Client: Which surface of the target does the binder cover?

Consultant: A patch of helices, loops and strand edges on an HPr family phosphocarrier protein from Sediminispirochaeta. The binder is a nanobody, and both chains are numbered sequentially, without an antibody numbering scheme.

The target sequence is: MVERTAAIKNRAGIHVRPSGVIIGALNELPVDVRAESDGYEVELNSVMALLSLGLVAGDRVKLKIEGSEAQKYADQIVELFERRYDFPPKENTPQKE

The starting nanobody is: QVKLQESGGGLVQPGESLTLSCAVSVRDFSKYPLGWYRQAPGKQREMVASIVPNGRTKYLDSVKGRFTVSRDNTKNTVKLQMNSLKPEDTAIYYCNAQFVVGSNAYDYWGQGTQVTVSS

The predicted pose of the binder on its target:
């Protein structure tokens, strides 16, 4: 098991769009990742799990990386969390009639 | 079908307080992460506070200790108490709800409410 700490740099935080990118990337790696912030820990096996951390810019998240190749991928995984995601806002929210 | 409506913005002096409120028209409100974002002219939108289904909150460092987010699952509302307001807090504030339906993830935004702190 390898532990790393990532500092969230995306100004909009880790909302649903960055979460999709991060989880998609993790699913392609031969590792299991748990994330902990402020004493709350989740296994990163879904977008909803990552969203449940509520990460904002400046937050630190502890990453617990497991697998025989955990050390090999650790820096790449930290980068996923520290990346700035400059997505345009998703068009649009449905309005109530 | 999902509607978010912010209220409570206005013009205040530095050091004063405002309470923002957001009514969220959605089923199973209690299951979803909620957040407050702000955007000043010419700047990127930033998340200032988040509150997740289990009640845990997170704050942008520049507002920590001054802002408090809360949710009321019986009224389907989320509030942002803003104390010790500063001119740099001037922005349009948006509430946001994030949903996951099956394998799809969505987010929804209100129209925003202006907060202006005189310089």
């Amino acid at each position: 098991m390898v532990e790393r700490t990532a500092a969230i740099k995306n100004r909009a935080g880790i909302h649903v769009r960055p979460s999709g990118v991060i989880i998609g990337a993790l699913n392609e790696l031969p590792v299991d990742v748990r994330a902990e912030s402020d004493g709350y820990e989740v296994e990163l096996n879904s977008v909803m799990a990552l969203l449940s951390l509520g990460l904002v810019a400046g937050d630190r998240v502890k990453l617990k990386i497991e697998g025989s190749e955990a050390q090999k991928y650790a820096d790449q995984i930290v980068e996923l969390f520290e990346r700035r995601y400059d997505f345009p806002p998703k068009e649009n929210t449905p309005q109530k009639e | 079908q999902v509607k978010l409506q912010e209220s409570g913005g206005g013009l205040v002096q530095p050091g004063e307080s405002l309470t923002l409120s957001c009514a969220v028209s959605v089923r199973d409100f209690s299951k979803y992460p909620l957040g407050w974002y702000r955007q000043a002219p010419g700047k990127q939108r930033e998340m200032v506070a988040s509150i997740v289904p289990n009640g845990r909150t997170k704050y942008l460092d520049s507002v920590k200790g001054r802002f408090t987010v809360s949710r009321d699952n019986t009224k389907n509302t989320v509030k942002l108490q803003m104390n010790s307001l500063k001119p740099e807090d001037t922005a349009i504030y948006y509430c946001n709800a994030q949903f996951v339906v099956g394998s799809n993830a969505y987010d929804y935004w209100g129209q925003g409410t202006q907060v202006t702190v005189s310089s």

The nanobody's CDR3 lies against target His15, Val16, Met48 and Leu51, its CDR2 meets the region around target Ser37, Asp38 and Gly54, and its framework reaches target Arg11. All structures and outcomes here are unverified predictions from a model, not measurements.

Client: Does the first candidate, K58R in CDR2, retain, exceed or fall short of the starting design's binding?

Consultant: It is predicted to retain it, so the start remains the running best. Lys58 hydrogen-bonds to target Ser37 and forms a salt bridge with Asp38. Arginine keeps the Ser37 bond, moves the salt bridge to target Asp59 and bonds to the backbone of Leu53, apparently an even trade.

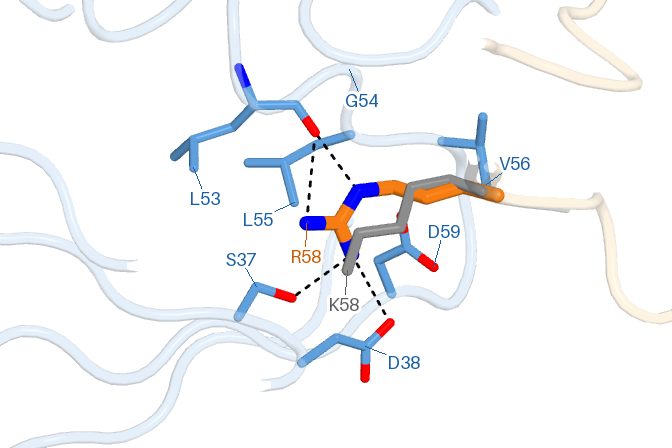
K58R is shown with the old side chain in gray, the new one in orange, and target residues including Ser37, Asp38 and Asp59 in blue. Only one of the repeated predictions is pictured each time, with dashes for its possible hydrogen bonds; the text counts only contacts that most of the models share.

Client: What is your verdict on Y106G in CDR3?

Consultant: Very favourable; predicted binding rises sharply, and this becomes the running best. Tyrosine and glycine both only graze target Val16, and binder Ala105 loses its contact there, so the contacts don't explain the gain. Glycine may let the loop settle differently.

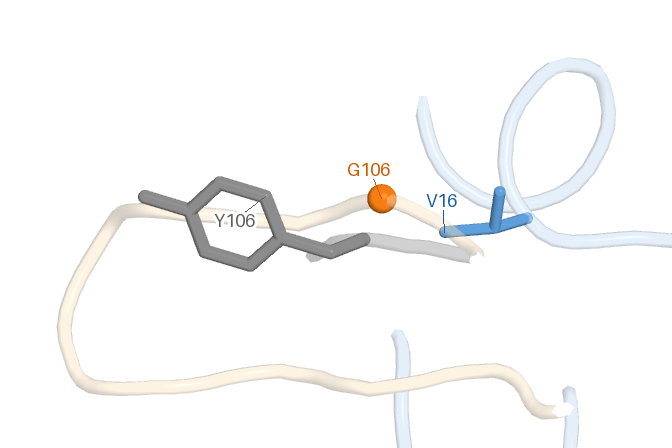
Y106G is shown with target Val16.

Client: Do S50A and K58R together raise, lower or preserve binding?

Consultant: They lower it in the model. Alanine lacks the hydroxyl with which Ser50 bonds to the backbone of target Gly54. Lys58 reaches target Ser37, Asp38 and Asp59 in the running best, but of these arginine keeps only Asp59. Either loss could matter.

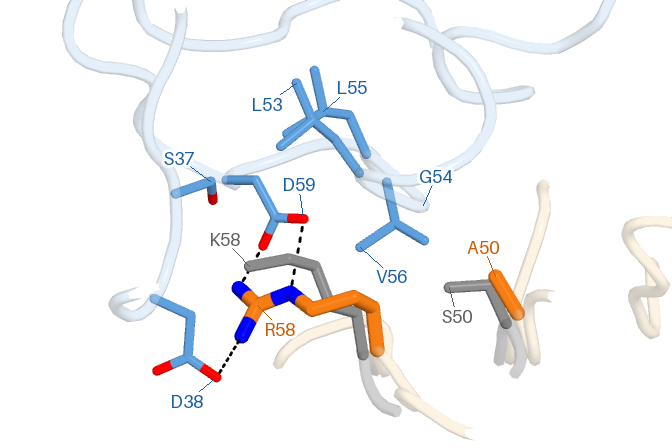
K58R and S50A are shown with target residues including Ser37, Asp38, Gly54 and Asp59.

Client: How does K58R with A105E compare with the running best?

Consultant: It is predicted to fall far short. Arginine holds target Ser37 and Asp59 but gives up Asp38. Glutamate brings a charge to the edge of nonpolar target Val16 and Val47, which may be costly, though its effect isn't isolated.

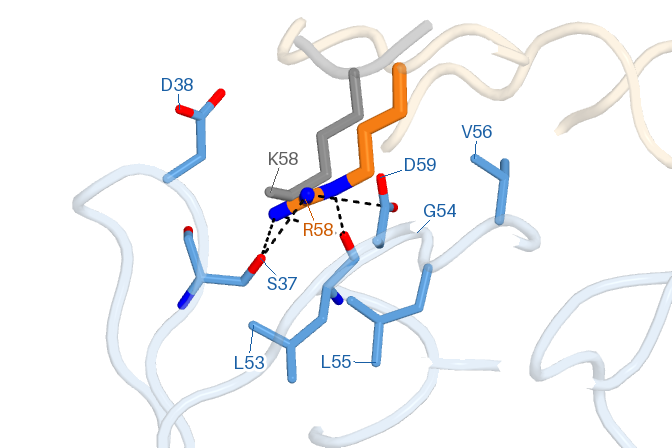
K58R is shown with target residues including Ser37, Leu53 and Asp59.

Client: And the verdict on K58N with G106L?

Consultant: Very unfavourable; computed binding drops steeply. Neutral asparagine bonds to the backbone of target Leu53 and Gly54, but loses the Ser37 bond and the salt bridges to the aspartates. Leu106 finds no lasting contact. The lost charge is a plausible cause, but leucine may contribute.

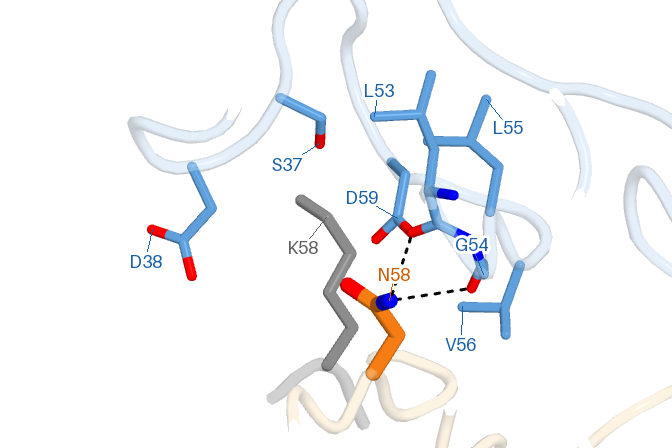
K58N is shown with target residues including Asp38, Leu53, Gly54 and Asp59.

Client: What do V52F and Q98D do to binding?

Consultant: They are expected to lower it greatly. Binder Val52 rests against target Ser52, while Gln98 lies against target His15 and Leu51 and hydrogen-bonds to the backbone of Val16. The model cannot place this candidate reliably, so any blame on phenylalanine's bulk or aspartate's charge is conjecture.

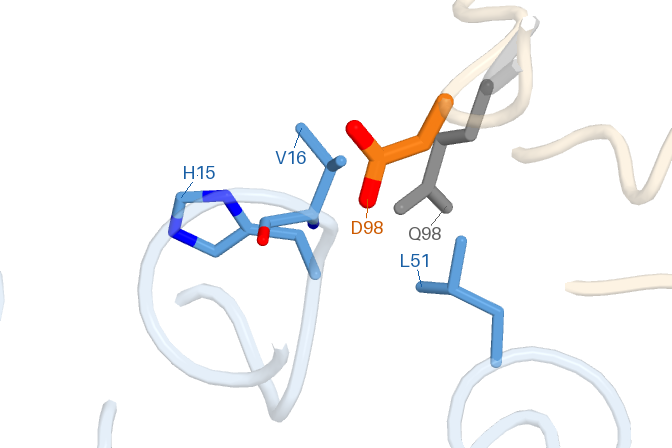
Q98D, laid onto the earlier design's pose, is shown with target His15, Val16 and Leu51.

Client: Does F99L in CDR3 match the running best?

Consultant: It falls far short in the prediction, again without a dependable pose. Phe99 only brushes target Val16, so direct contact doesn't explain this. Its ring may support the shape of the loop.

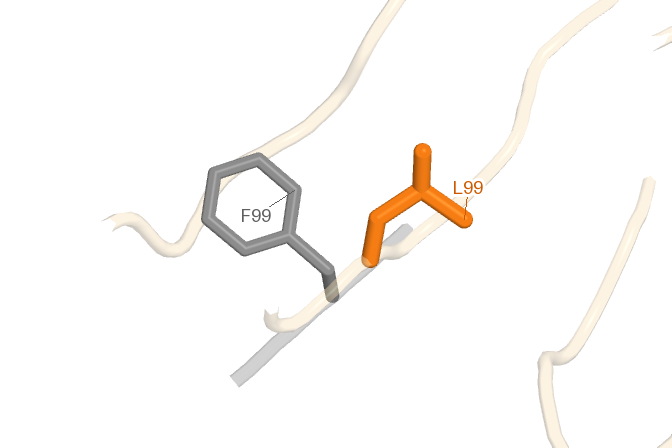
F99L is laid onto the earlier design's pose, with no target residue close enough to be drawn.

Client: How would you judge V52P with D107N?

Consultant: Unfavourable; modelled binding goes down. Proline still touches target Ser52, but binder Ser50 loses its bond to target Gly54, perhaps because proline constrains the CDR2 backbone. Asn107 only skims target Val16, where aspartate sat closely. The two effects can't be separated.

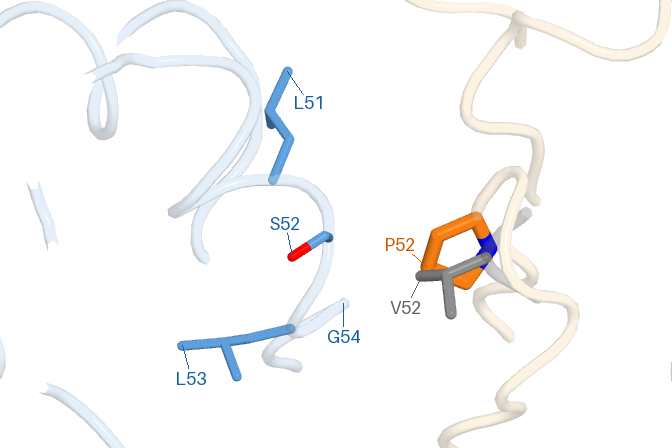
V52P is shown with target Leu51, Ser52, Leu53 and Gly54.

Client: Does Q98W raise, lower or preserve binding?

Consultant: It lowers predicted binding greatly, and no trustworthy pose emerges. The large ring probably cannot reproduce glutamine's fit between target His15 and Leu51, or its bond to the Val16 backbone.

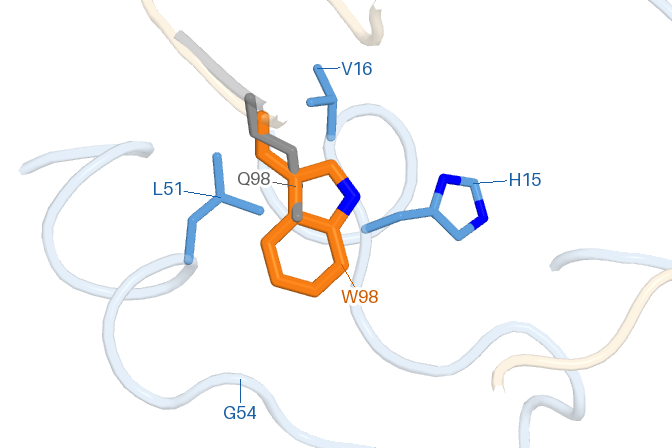
Q98W is shown with target His15, Val16, Leu51 and Gly54.

Client: Where does G106H stand against the running best?

Consultant: Far short of it, by prediction. Histidine makes no stable target contact where glycine grazed Val16, and binder Lys58 loses its salt bridge to target Asp59. Any effect seems indirect, perhaps through loop shape.

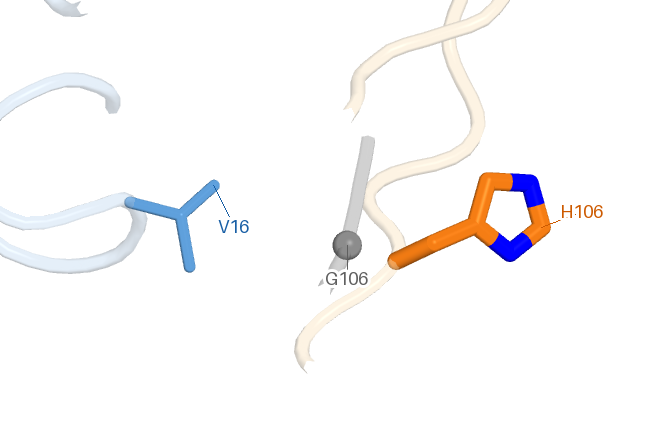
G106H is shown with target Val16.

Client: What verdict does Y59F in CDR2 get?

Consultant: Neutral; computed binding is about flat, and the change is not kept. Either ring only brushes target Val56, so the tyrosine hydroxyl seems dispensable.

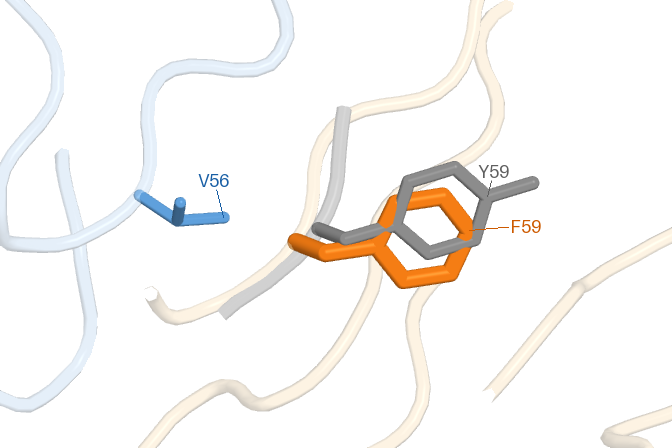
Y59F is shown with target Val56.

Client: Which way does N54D in CDR2 move binding?

Consultant: It raises it in the model, and joins Gly106 in the running best. Both side chains sit at the fringe of target Tyr40. Binder Gln44 gains contact with target Arg11, but that is elsewhere on the interface, so why the added charge helps is unclear.

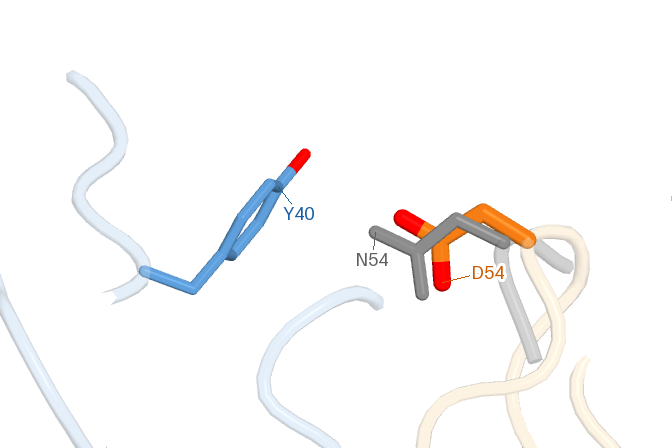
N54D is shown with target Tyr40.

Client: How does P33V with G106Y compare?

Consultant: It is predicted to exceed the running best, and both changes are carried forward. In CDR1, Pro33 lay against target Met48; valine lies against Leu51, and binder Phe99 takes up Met48. The restored Tyr106 has no persistent target contact. Better coverage of this hydrophobic helix is a reasonable inference, though neither change is tested alone here.

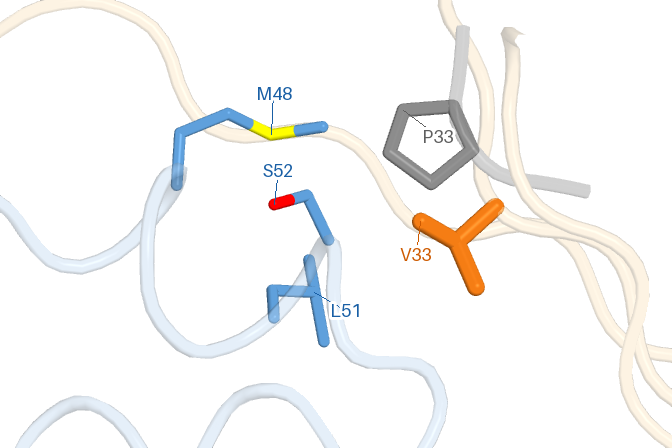
P33V is shown with target Met48, Leu51 and Ser52.

Client: Your verdict on R56W in CDR2?

Consultant: Strongly unfavourable; expected binding falls a long way. Tryptophan still leans on target Tyr40 but loses arginine's hydrogen bond to the backbone of target Ser52, and binder Leu60 leaves target Ala57. A new bond from binder Asp54 to Tyr40 apparently doesn't compensate.

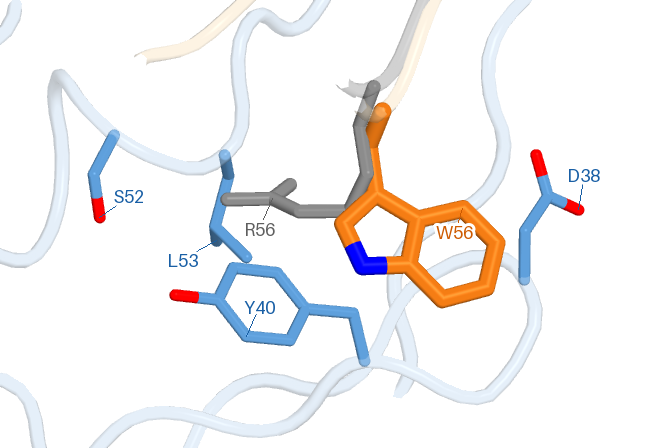
R56W is shown with target Asp38, Tyr40, Ser52 and Leu53.

Client: Does A105Q raise, lower or preserve binding?

Consultant: It roughly preserves predicted binding, so alanine stays. Glutamine sits more fully against target Val16, but extra contact at this edge seems to add little.

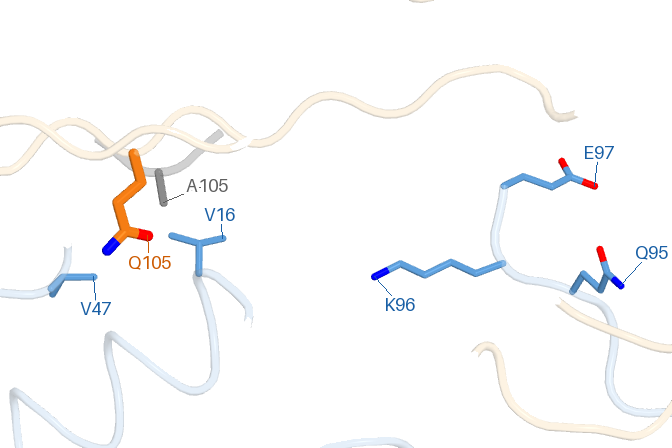
A105Q is shown with target residues including Val16 and Val47.

Client: Does Q98I with V100D hold up against the running best?

Consultant: It falls far short in the model. Isoleucine touches target His15, Val16 and Leu51, but its side chain cannot hydrogen-bond to the Val16 backbone. Aspartate puts a charge against target Val47 and Met48, where valine was a nonpolar match. Both could hurt.

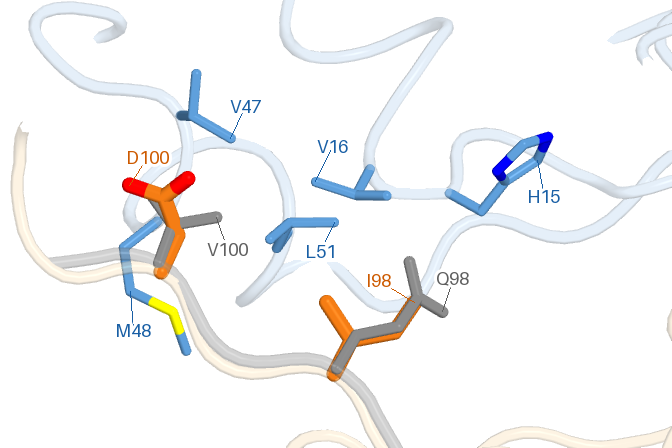
Q98I and V100D are shown with target His15, Val16, Val47, Met48 and Leu51.

Client: And the verdict on Q98M?

Consultant: Very unfavourable; predicted binding drops sharply and the pose shifts. Methionine touches target Val16 but loses the backbone bond, along with His15 and Leu51, and binder Arg56 loses its bond to target Ser52. Methionine is close to glutamine in size, which suggests that the amide is what matters.

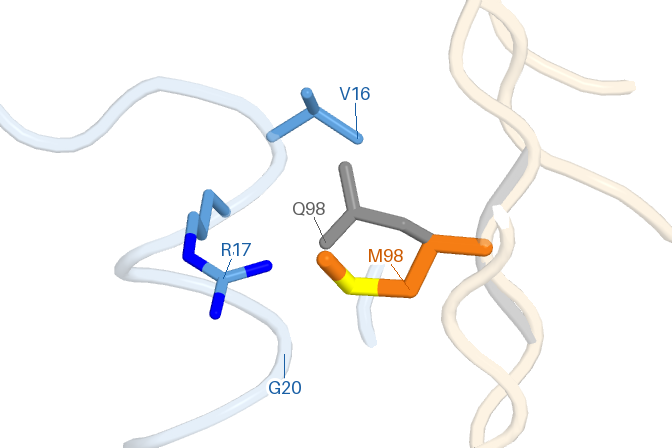
Q98M is shown with target Val16, Arg17 and Gly20, the old binder laid onto the new pose.

Client: Which design is best overall?

Consultant: The candidate from P33V with G106Y, which has a confidently modelled interface and is predicted to bind far better than the start. With Tyr106 restored, it differs from the start only by P33V and N54D.

Its sequence is: QVKLQESGGGLVQPGESLTLSCAVSVRDFSKYVLGWYRQAPGKQREMVASIVPDGRTKYLDSVKGRFTVSRDNTKNTVKLQMNSLKPEDTAIYYCNAQFVVGSNAYDYWGQGTQVTVSS

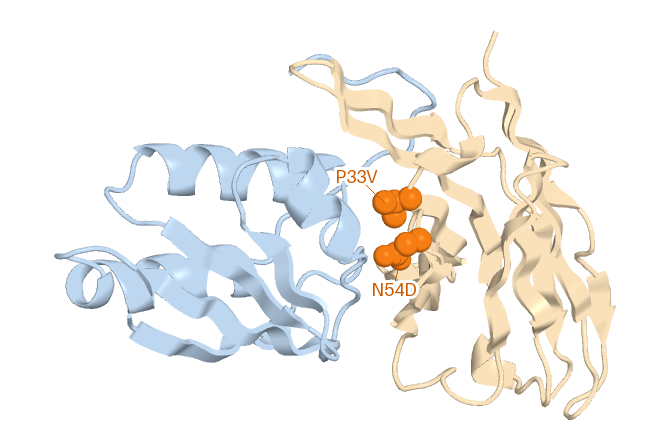
The whole final complex is shown with the target in pale blue, the binder in pale orange, and side chains that differ from the start as orange spheres.

Client: So what does this target want from a binder?

Consultant: The predictions favor hydrogen bonds to its backbone alongside nonpolar cover for its helix. Binder Gln98, bonded to target Val16, has the clearest support, since every candidate replacing it fares far worse. Arg56 and, less certainly, Ser50 supply similar bonds to target Ser52 and Gly54. Position 58 seems to want a positive charge facing target Asp38 and Asp59, with arginine offering no gain over lysine.

Binder Val33, Phe99 and Val100 cover target Leu51, Met48 and Val47, and Asp54 is favored for reasons the contacts leave open. Framework Glu46 and Met47 hold target Arg11, though neither is varied.

The predictions argue against tryptophan at binder 56 or 98 and leucine at 99. From paired changes only, they also discourage acids at 100 or 105 and proline or phenylalanine at 52. Position 106 depends on context, so even a residue with little target contact deserves rechecking as the design changes.